Interviewer: The target is a stress-response A/B barrel domain-containing protein from leotiomyceta.

Target sequence: MTVVHIVLFKFRPDVDESHRKTFVKELKALKSLSCVKDQRLVVGGPSITDPIERSKGYQIALLSFHQDPAALAEYQASSEHHRQVTV

Starting binder: QDPLEILKKKAKKVEIKEEEYGPDVDGRTLTFYVEDSNPEILNMSDEDLEKLLQEALDNAAEILQ

Modelled complex:
């Protein structure tokens, strides 16, 4: 059962462009995880909606493919650790 | 037509969650469980997927509801 996983990210207003760029770079690095099917992980954005509130404030998106639900669970555990360390 | 609407329709299970990604970032997650081992969205190029995500961001209110 293939899994398609999409996340829309909303940043706090005081997060600057440099921080957002670092976050995007680290999201893209997740594609190398073995639990990401065929290394297919895509990052979209930044949002061009003005004012951003018209799109509920979401600025960056991620889409990834996983072989099965177990691979998704492994991915989520890995990405949570990565997020905690880099913030 | 719209790949995400097709995906929502074909998925065996769809989960939508709100998650925190540290103190500075919140996320809304959509997870589609597809019985097909090769769904049509898997065949889209990375460039087309990036465009899809750009549209999803710009229309987040509709996609998440």
């Amino acid at each position: 059962m293939t899994v398609v996983h999409i996340v829309l990210f909303k940043f706090r207003p005081d997060v600057d462009e440099s921080h957002r760029k670092t976050f995007v770079k680290e999201l893209k690095a997740l594609k190398s995880l073995s639990c990401v099917k065929d290394q297919r992980l895509v990052v979209g954005g930044p949002s061009i909606t003005d004012p951003i509130e018209r799109s509920k404030g979401y600025q960056i998106a991620l889409l990834s493919f996983h072989q099965d639900p177990a691979a998704l669970a492994e991915y989520q555990a890995s990405s949570e650790h990565h997020r905690q360390v880099t913030v | 037509q719209d790949p995400l609407e097709i995906l929502k329709k074909k998925a065996k299970k769809v989960e939508i969650k709100e998650e925190e990604y540290g103190p500075d970032v919140d996320g809304r997650t959509l997870t589609f469980y597809v019985e097909d081992s090769n769904p049509e969205i898997l065949n889209m190029s990375d460039e087309d997927l990036e465009k899809l995500l750009q549209e999803a961001l710009d229309n987040a209110a509709e996609i998440l509801q």

Designer: All structures and outcomes here are computed, not measured, and may not reflect real binding.

Interviewer: What's the verdict on alanine in place of the binder's Val25, aspartate for Glu35 and isoleucine for Glu62?

Designer: Neutral, by prediction. Ala25 keeps target Phe11 but loses Phe9 and Phe23, while the other two positions hardly engage the target. The starting binder remains the template for further substitutions.

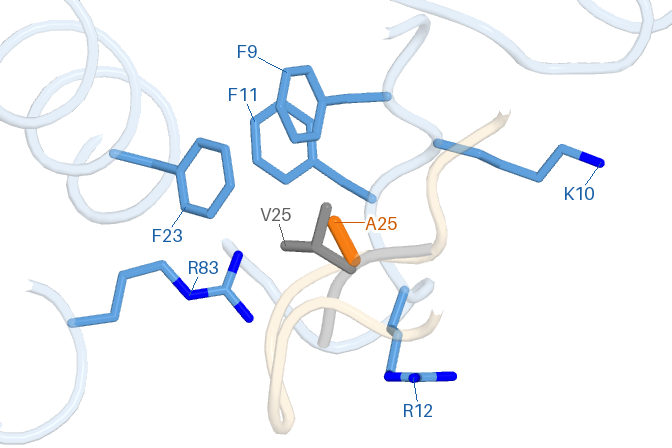
Alanine in place of Val25 near target Phe9, Phe11 and Phe23, with the old side chain gray, the new one orange and target residues blue. Each close-up shows one of several predicted models, with close polar atoms joined by dashes; some don't hold up in repeat predictions, and the text doesn't count them.

Interviewer: Would threonine in place of Phe32 and glutamine for Met44 disrupt binding?

Designer: No, predicted binding looks undisturbed, and the template stays. Both keep their backbone hydrogen bonds, to target Val4 and Arg40 respectively. Thr32 trades the ring's packing against Val4 for another hydrogen bond.

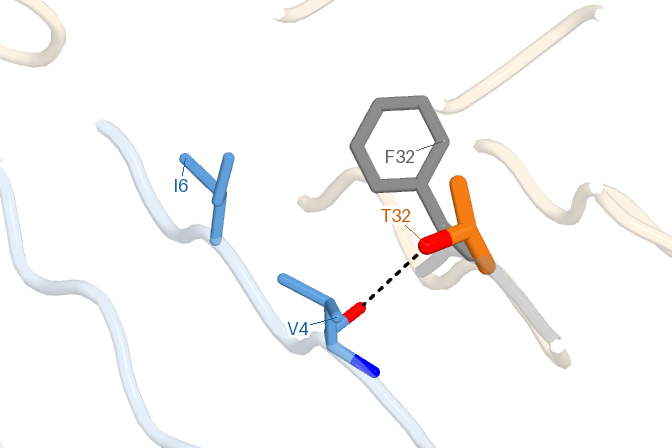
Threonine in place of Phe32, with target Val4 and Ile6.

Interviewer: Does isoleucine in place of Leu57, with alanine for Val25, do anything to binding?

Designer: Not really, it's predicted to be neutral, so neither is kept. Ile57 swaps target Tyr58 for Ser47, and Ala25 again loses Phe9, which seems dispensable.

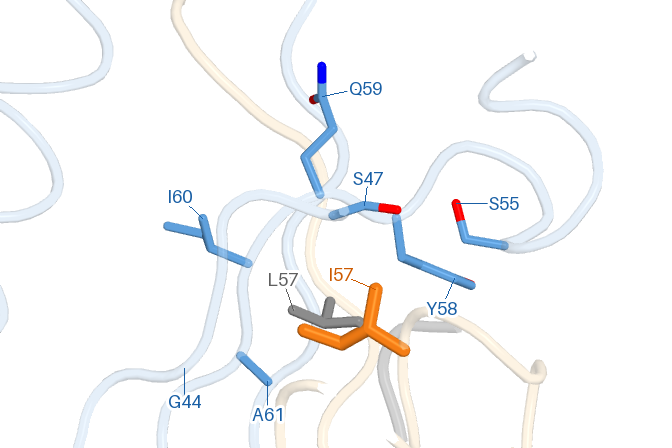
Isoleucine in place of Leu57, with target Ser47, Tyr58, Gln59 and Ala61.

Interviewer: How about methionine in place of Leu30, aspartate for Asn43 and isoleucine for Leu53?

Designer: Expected binding is about the same, as is the template. Ile53 preserves leucine's contacts, including target Val42, Ala61 and Leu63. Met30 shifts its packing from target Ile6 to Leu8, and Asp43 has no lasting contact.

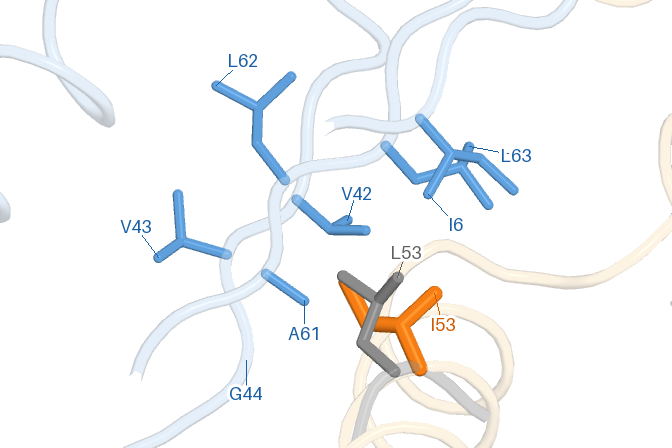
Isoleucine in place of Leu53, with target Val42, Ala61 and Leu63.

Interviewer: Would leucine in place of Arg28, lysine for Ser45 and arginine for Leu57 disrupt binding?

Designer: No, they enhance predicted binding, and this candidate becomes the template. Leu28, on the binder's second strand, adds target Leu8 to its Tyr58 contact. Arg57, on the third helix, also reaches Leu8 and hydrogen-bonds to target Gln59's backbone. Lys45 makes no stable contact. Covering hydrophobic Leu8 may help, though no substitution is isolated.

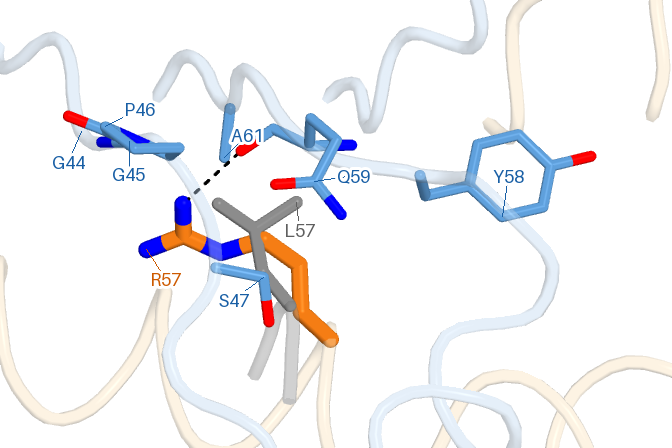
Arginine in place of Leu57, with target Ser47, Tyr58, Gln59 and Ala61.

Interviewer: Does valine in place of Leu28, with glutamine for Leu42, change anything?

Designer: Yes, it weakens predicted binding, so both are dropped. The shorter Val28 no longer reaches target Leu8. Gln42 gives up target Phe65 for hydrogen bonds to Thr2 and Lys37. Either hydrophobic loss could matter.

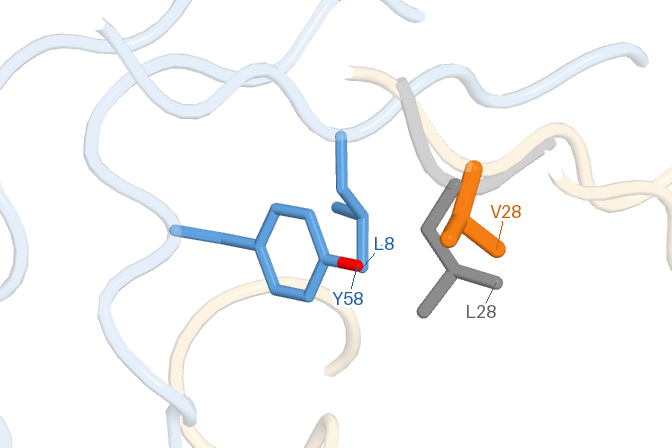
Valine in place of Leu28, with target Leu8 and Tyr58.

Interviewer: What's the verdict on glutamine in place of Met44 and serine for Ala60?

Designer: Unfavourable, with weaker binding expected, and neither is kept. Gln44 retains its backbone bond. Ser60 replaces snug contact with target Ser55 and Lys56 with hydrogen bonds to the Arg54 and Ser55 backbone. Gln44 appeared in a neutral candidate earlier, so serine is the likelier cause.

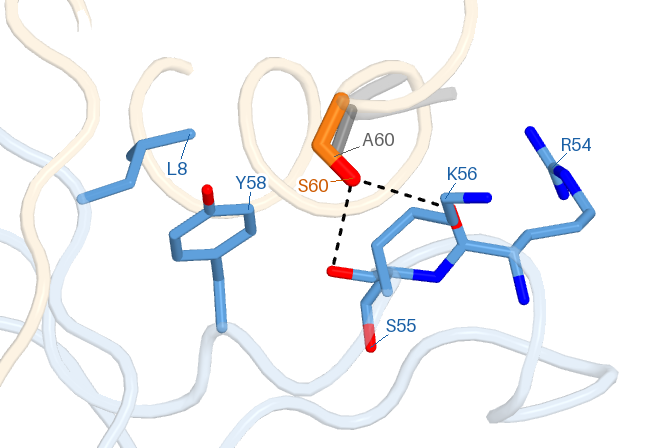
Serine in place of Ala60, with target Arg54, Ser55 and Lys56.

Interviewer: Would methionine in place of Glu35 and tyrosine for Leu42 disrupt binding?

Designer: No, modelled binding holds level, and the template stands. Met35 engages target Met1. Tyr42 keeps target Phe65 and adds Lys37 and Asp38, but binder Lys12 and Asp36 lose Met1, perhaps offsetting the gains.

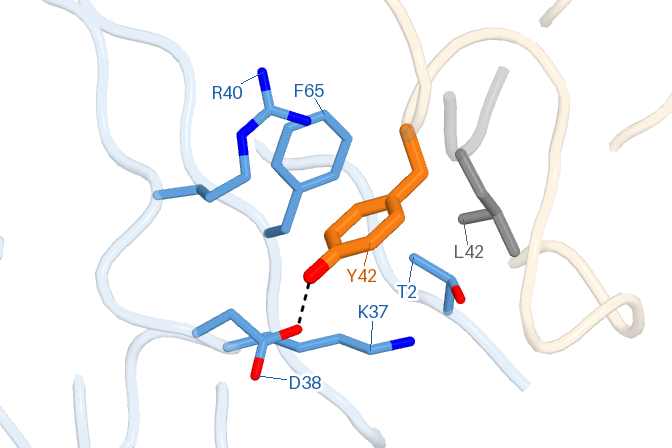
Tyrosine in place of Leu42, with target Lys37, Asp38, Arg40 and Phe65.

Interviewer: Do glutamate in place of Asp26, tryptophan for Tyr33 and alanine for Leu53 affect binding?

Designer: Yes, they're predicted to weaken it and are discarded. Glu26 gains a salt bridge to target Lys10, but Trp33 loses Pro69, and Ala53 retains only Leu63 from a broad hydrophobic patch. With isoleucine tolerated there, position 53 probably needs bulk.

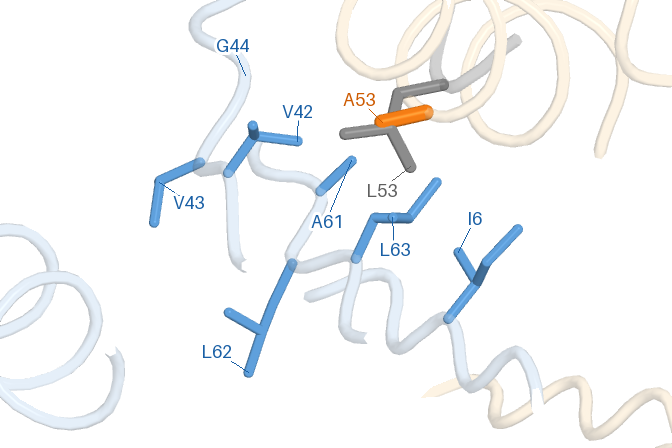
Alanine in place of Leu53, with target Ile6, Val42, Ala61 and Leu63.

Interviewer: And glutamate in place of Lys45, aspartate for Gln54 and phenylalanine for Leu64?

Designer: Predicted binding falls, so the template stays. Gln54 hydrogen-bonds to the target loop at Ser47, Ile48 and Thr49; the shorter aspartate loses all of that. Phe64 also loses target Lys56, while position 45 stays unengaged.

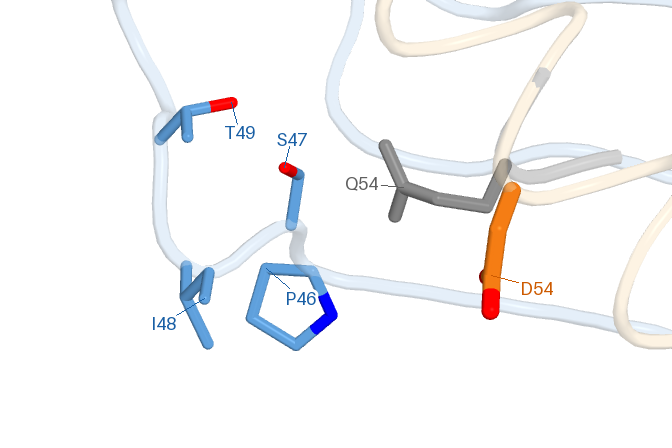
Aspartate in place of Gln54, with target Ser47, Ile48 and Thr49.

Interviewer: Would glutamate in place of Leu28, leucine for Met44 and phenylalanine for Leu49 disrupt binding?

Designer: Yes, severely in the prediction, and none is kept. Glu28 hydrogen-bonds to target Tyr58 but loses Leu8, and its charge may suit that greasy spot poorly. Leu44 keeps its backbone bond. Phe49 retains target Val42, Leu63 and Phe65 and adds Arg40, though it might crowd them.

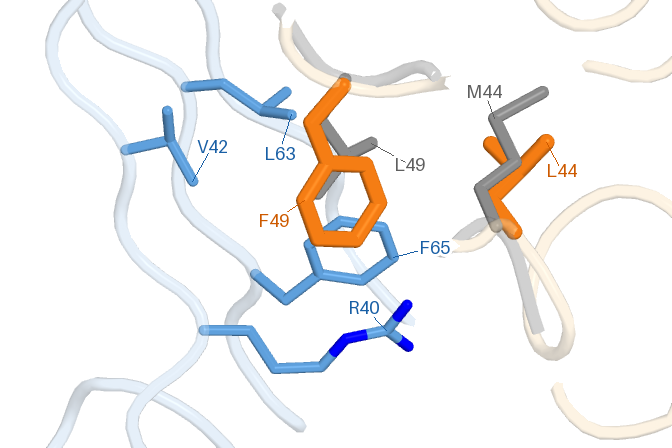
Phenylalanine in place of Leu49 and leucine for Met44, with target Arg40, Val42, Leu63 and Phe65.

Interviewer: Do arginine in place of Thr29, serine for Thr31 and asparagine for Arg57 make a difference?

Designer: Yes, expected binding weakens, and they're dropped. Arg29 gains a hydrogen bond to target His5 as Ser31 loses one. Asn57 keeps only target Tyr58, suggesting it lacks arginine's reach.

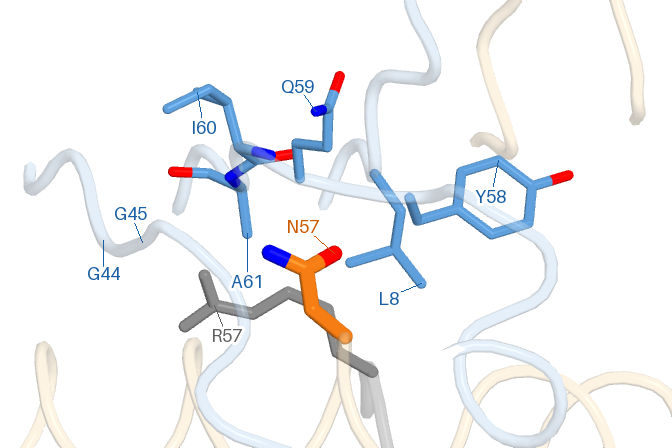
Asparagine in place of Arg57, with target Leu8, Tyr58, Gln59 and Ala61.

Interviewer: What's the verdict on aspartate in place of Glu19, arginine for Phe32 and leucine for Ala60?

Designer: Much weaker predicted binding, so the template stands. Asp19 pairs with target Arg83 but approaches like-charged Glu80. Arg32 loses target Ile6, and Leu60 leaves Ser55 and Lys56 for Leu8. Threonine was tolerated at 32, so charge or length there may matter more than losing the ring.

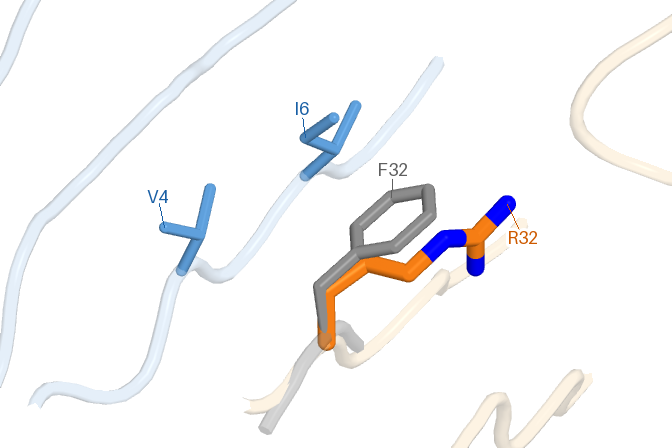
Arginine in place of Phe32, with target Val4 and Ile6.

Interviewer: Would leucine in place of Lys12, phenylalanine for Tyr33 and glutamate for Asp58 disrupt binding?

Designer: Yes, predicted binding suffers, and they're set aside. Phe33 keeps tyrosine's contacts. Leu12 only grazes target Met1, and Glu58 loses hydrogen bonds to target Thr49 and Arg54, so those two seem likelier causes.

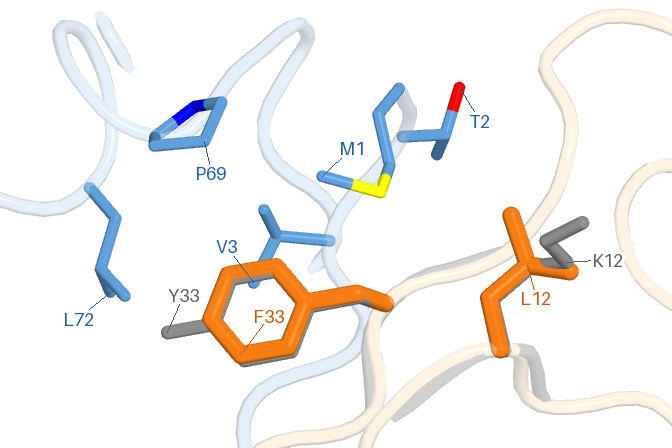
Phenylalanine in place of Tyr33 and leucine for Lys12, with target Met1, Val3 and Pro69.

Interviewer: Does isoleucine in place of Leu7, with alanine for Gln54, do anything?

Designer: Yes, it lowers expected binding, so neither stays. Ile7 slips back from target Val4. Ala54, like aspartate, loses the target loop around Ser47, which suggests glutamine's hydrogen bonds matter.

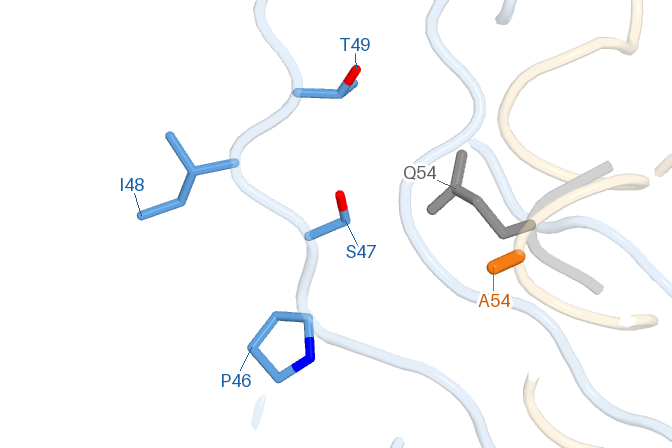
Alanine in place of Gln54, with target Ser47, Ile48 and Thr49.

Interviewer: What about glutamine in place of Tyr21, aspartate for Leu28 and phenylalanine for Leu52?

Designer: Predicted binding drops sharply, and the template is unchanged. Gln21 adds hydrogen bonding to target Arg83, and Phe52 gains Ile6 as binder Phe32 and Leu53 lose it. Asp28 loses target Leu8, as glutamate did, again hinting that an acid is unwelcome there.

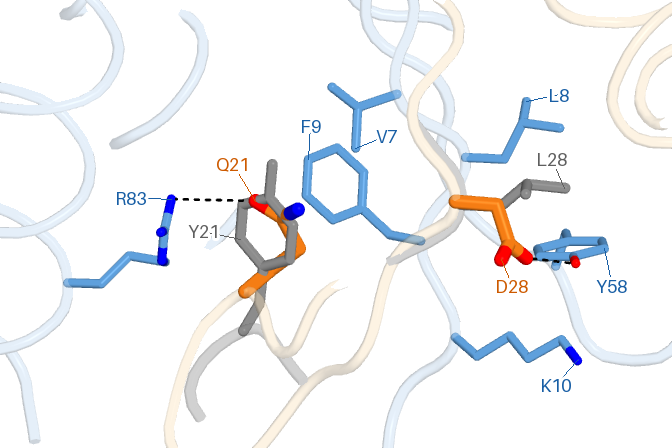
Aspartate in place of Leu28 and glutamine for Tyr21, with target Leu8, Phe9, Tyr58 and Arg83.

Interviewer: Would proline in place of Glu20 and serine for Ala61 disrupt binding?

Designer: No, predicted binding improves, and both are kept. Ser61 keeps alanine's contacts and adds a hydrogen bond to target Arg54's backbone. Position 20 is unengaged either way, but proline may stiffen the binder, and nearby Tyr21 gains target Phe23. Either substitution could contribute.

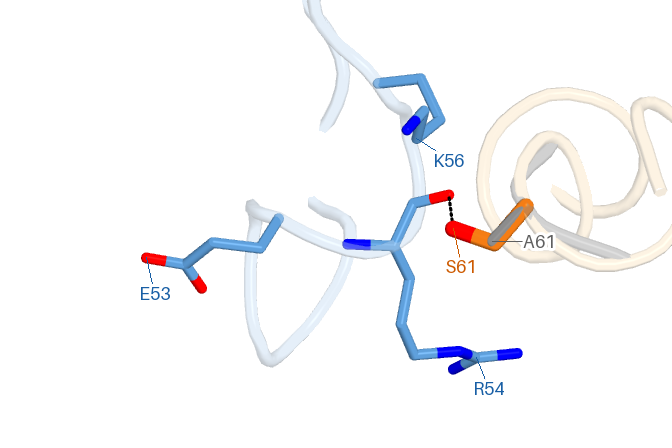
Serine in place of Ala61, with target Glu53, Arg54 and Lys56.

Interviewer: Which candidate is best overall?

Designer: That one, carrying Pro20, Leu28, Lys45, Arg57 and Ser61. It's predicted to bind far better than the start, with a confidently modelled interface.

Final binder: QDPLEILKKKAKKVEIKEEPYGPDVDGLTLTFYVEDSNPEILNMKDEDLEKLLQEARDNASEILQ

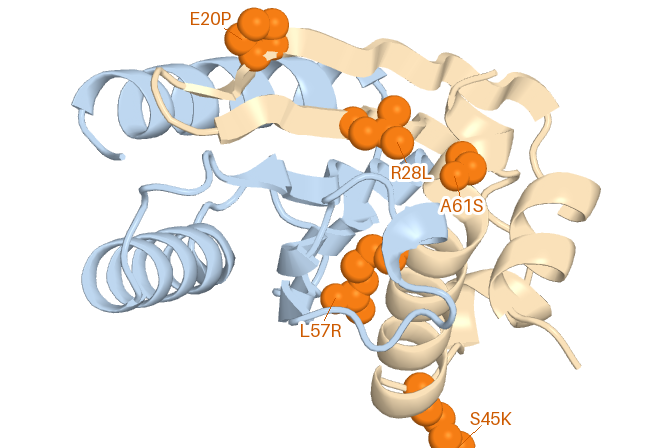
The final complex, with the target pale blue, the binder pale orange and side chains that differ from the start as orange spheres.

Interviewer: So what does this target want from a binder?

Designer: The predictions favour a strand, binder residues 24 to 34, pairing backbone to backbone with target Thr2 to Arg12, and a helix alongside. They favour Leu28 against target Leu8 and Tyr58, and aliphatic bulk at 49 and 53 over target Val42 and Leu63. On the helix, they prefer Gln54 and Asp58 bonding to the target loop around Thr49, a long Arg57, a small Ala60, and Ser61 beside target Arg54.

They disfavour acids at 28, arginine at 32, shorter side chains at 53, 54 or 57, and enlarging 60. Those are inferences, since every candidate combines substitutions.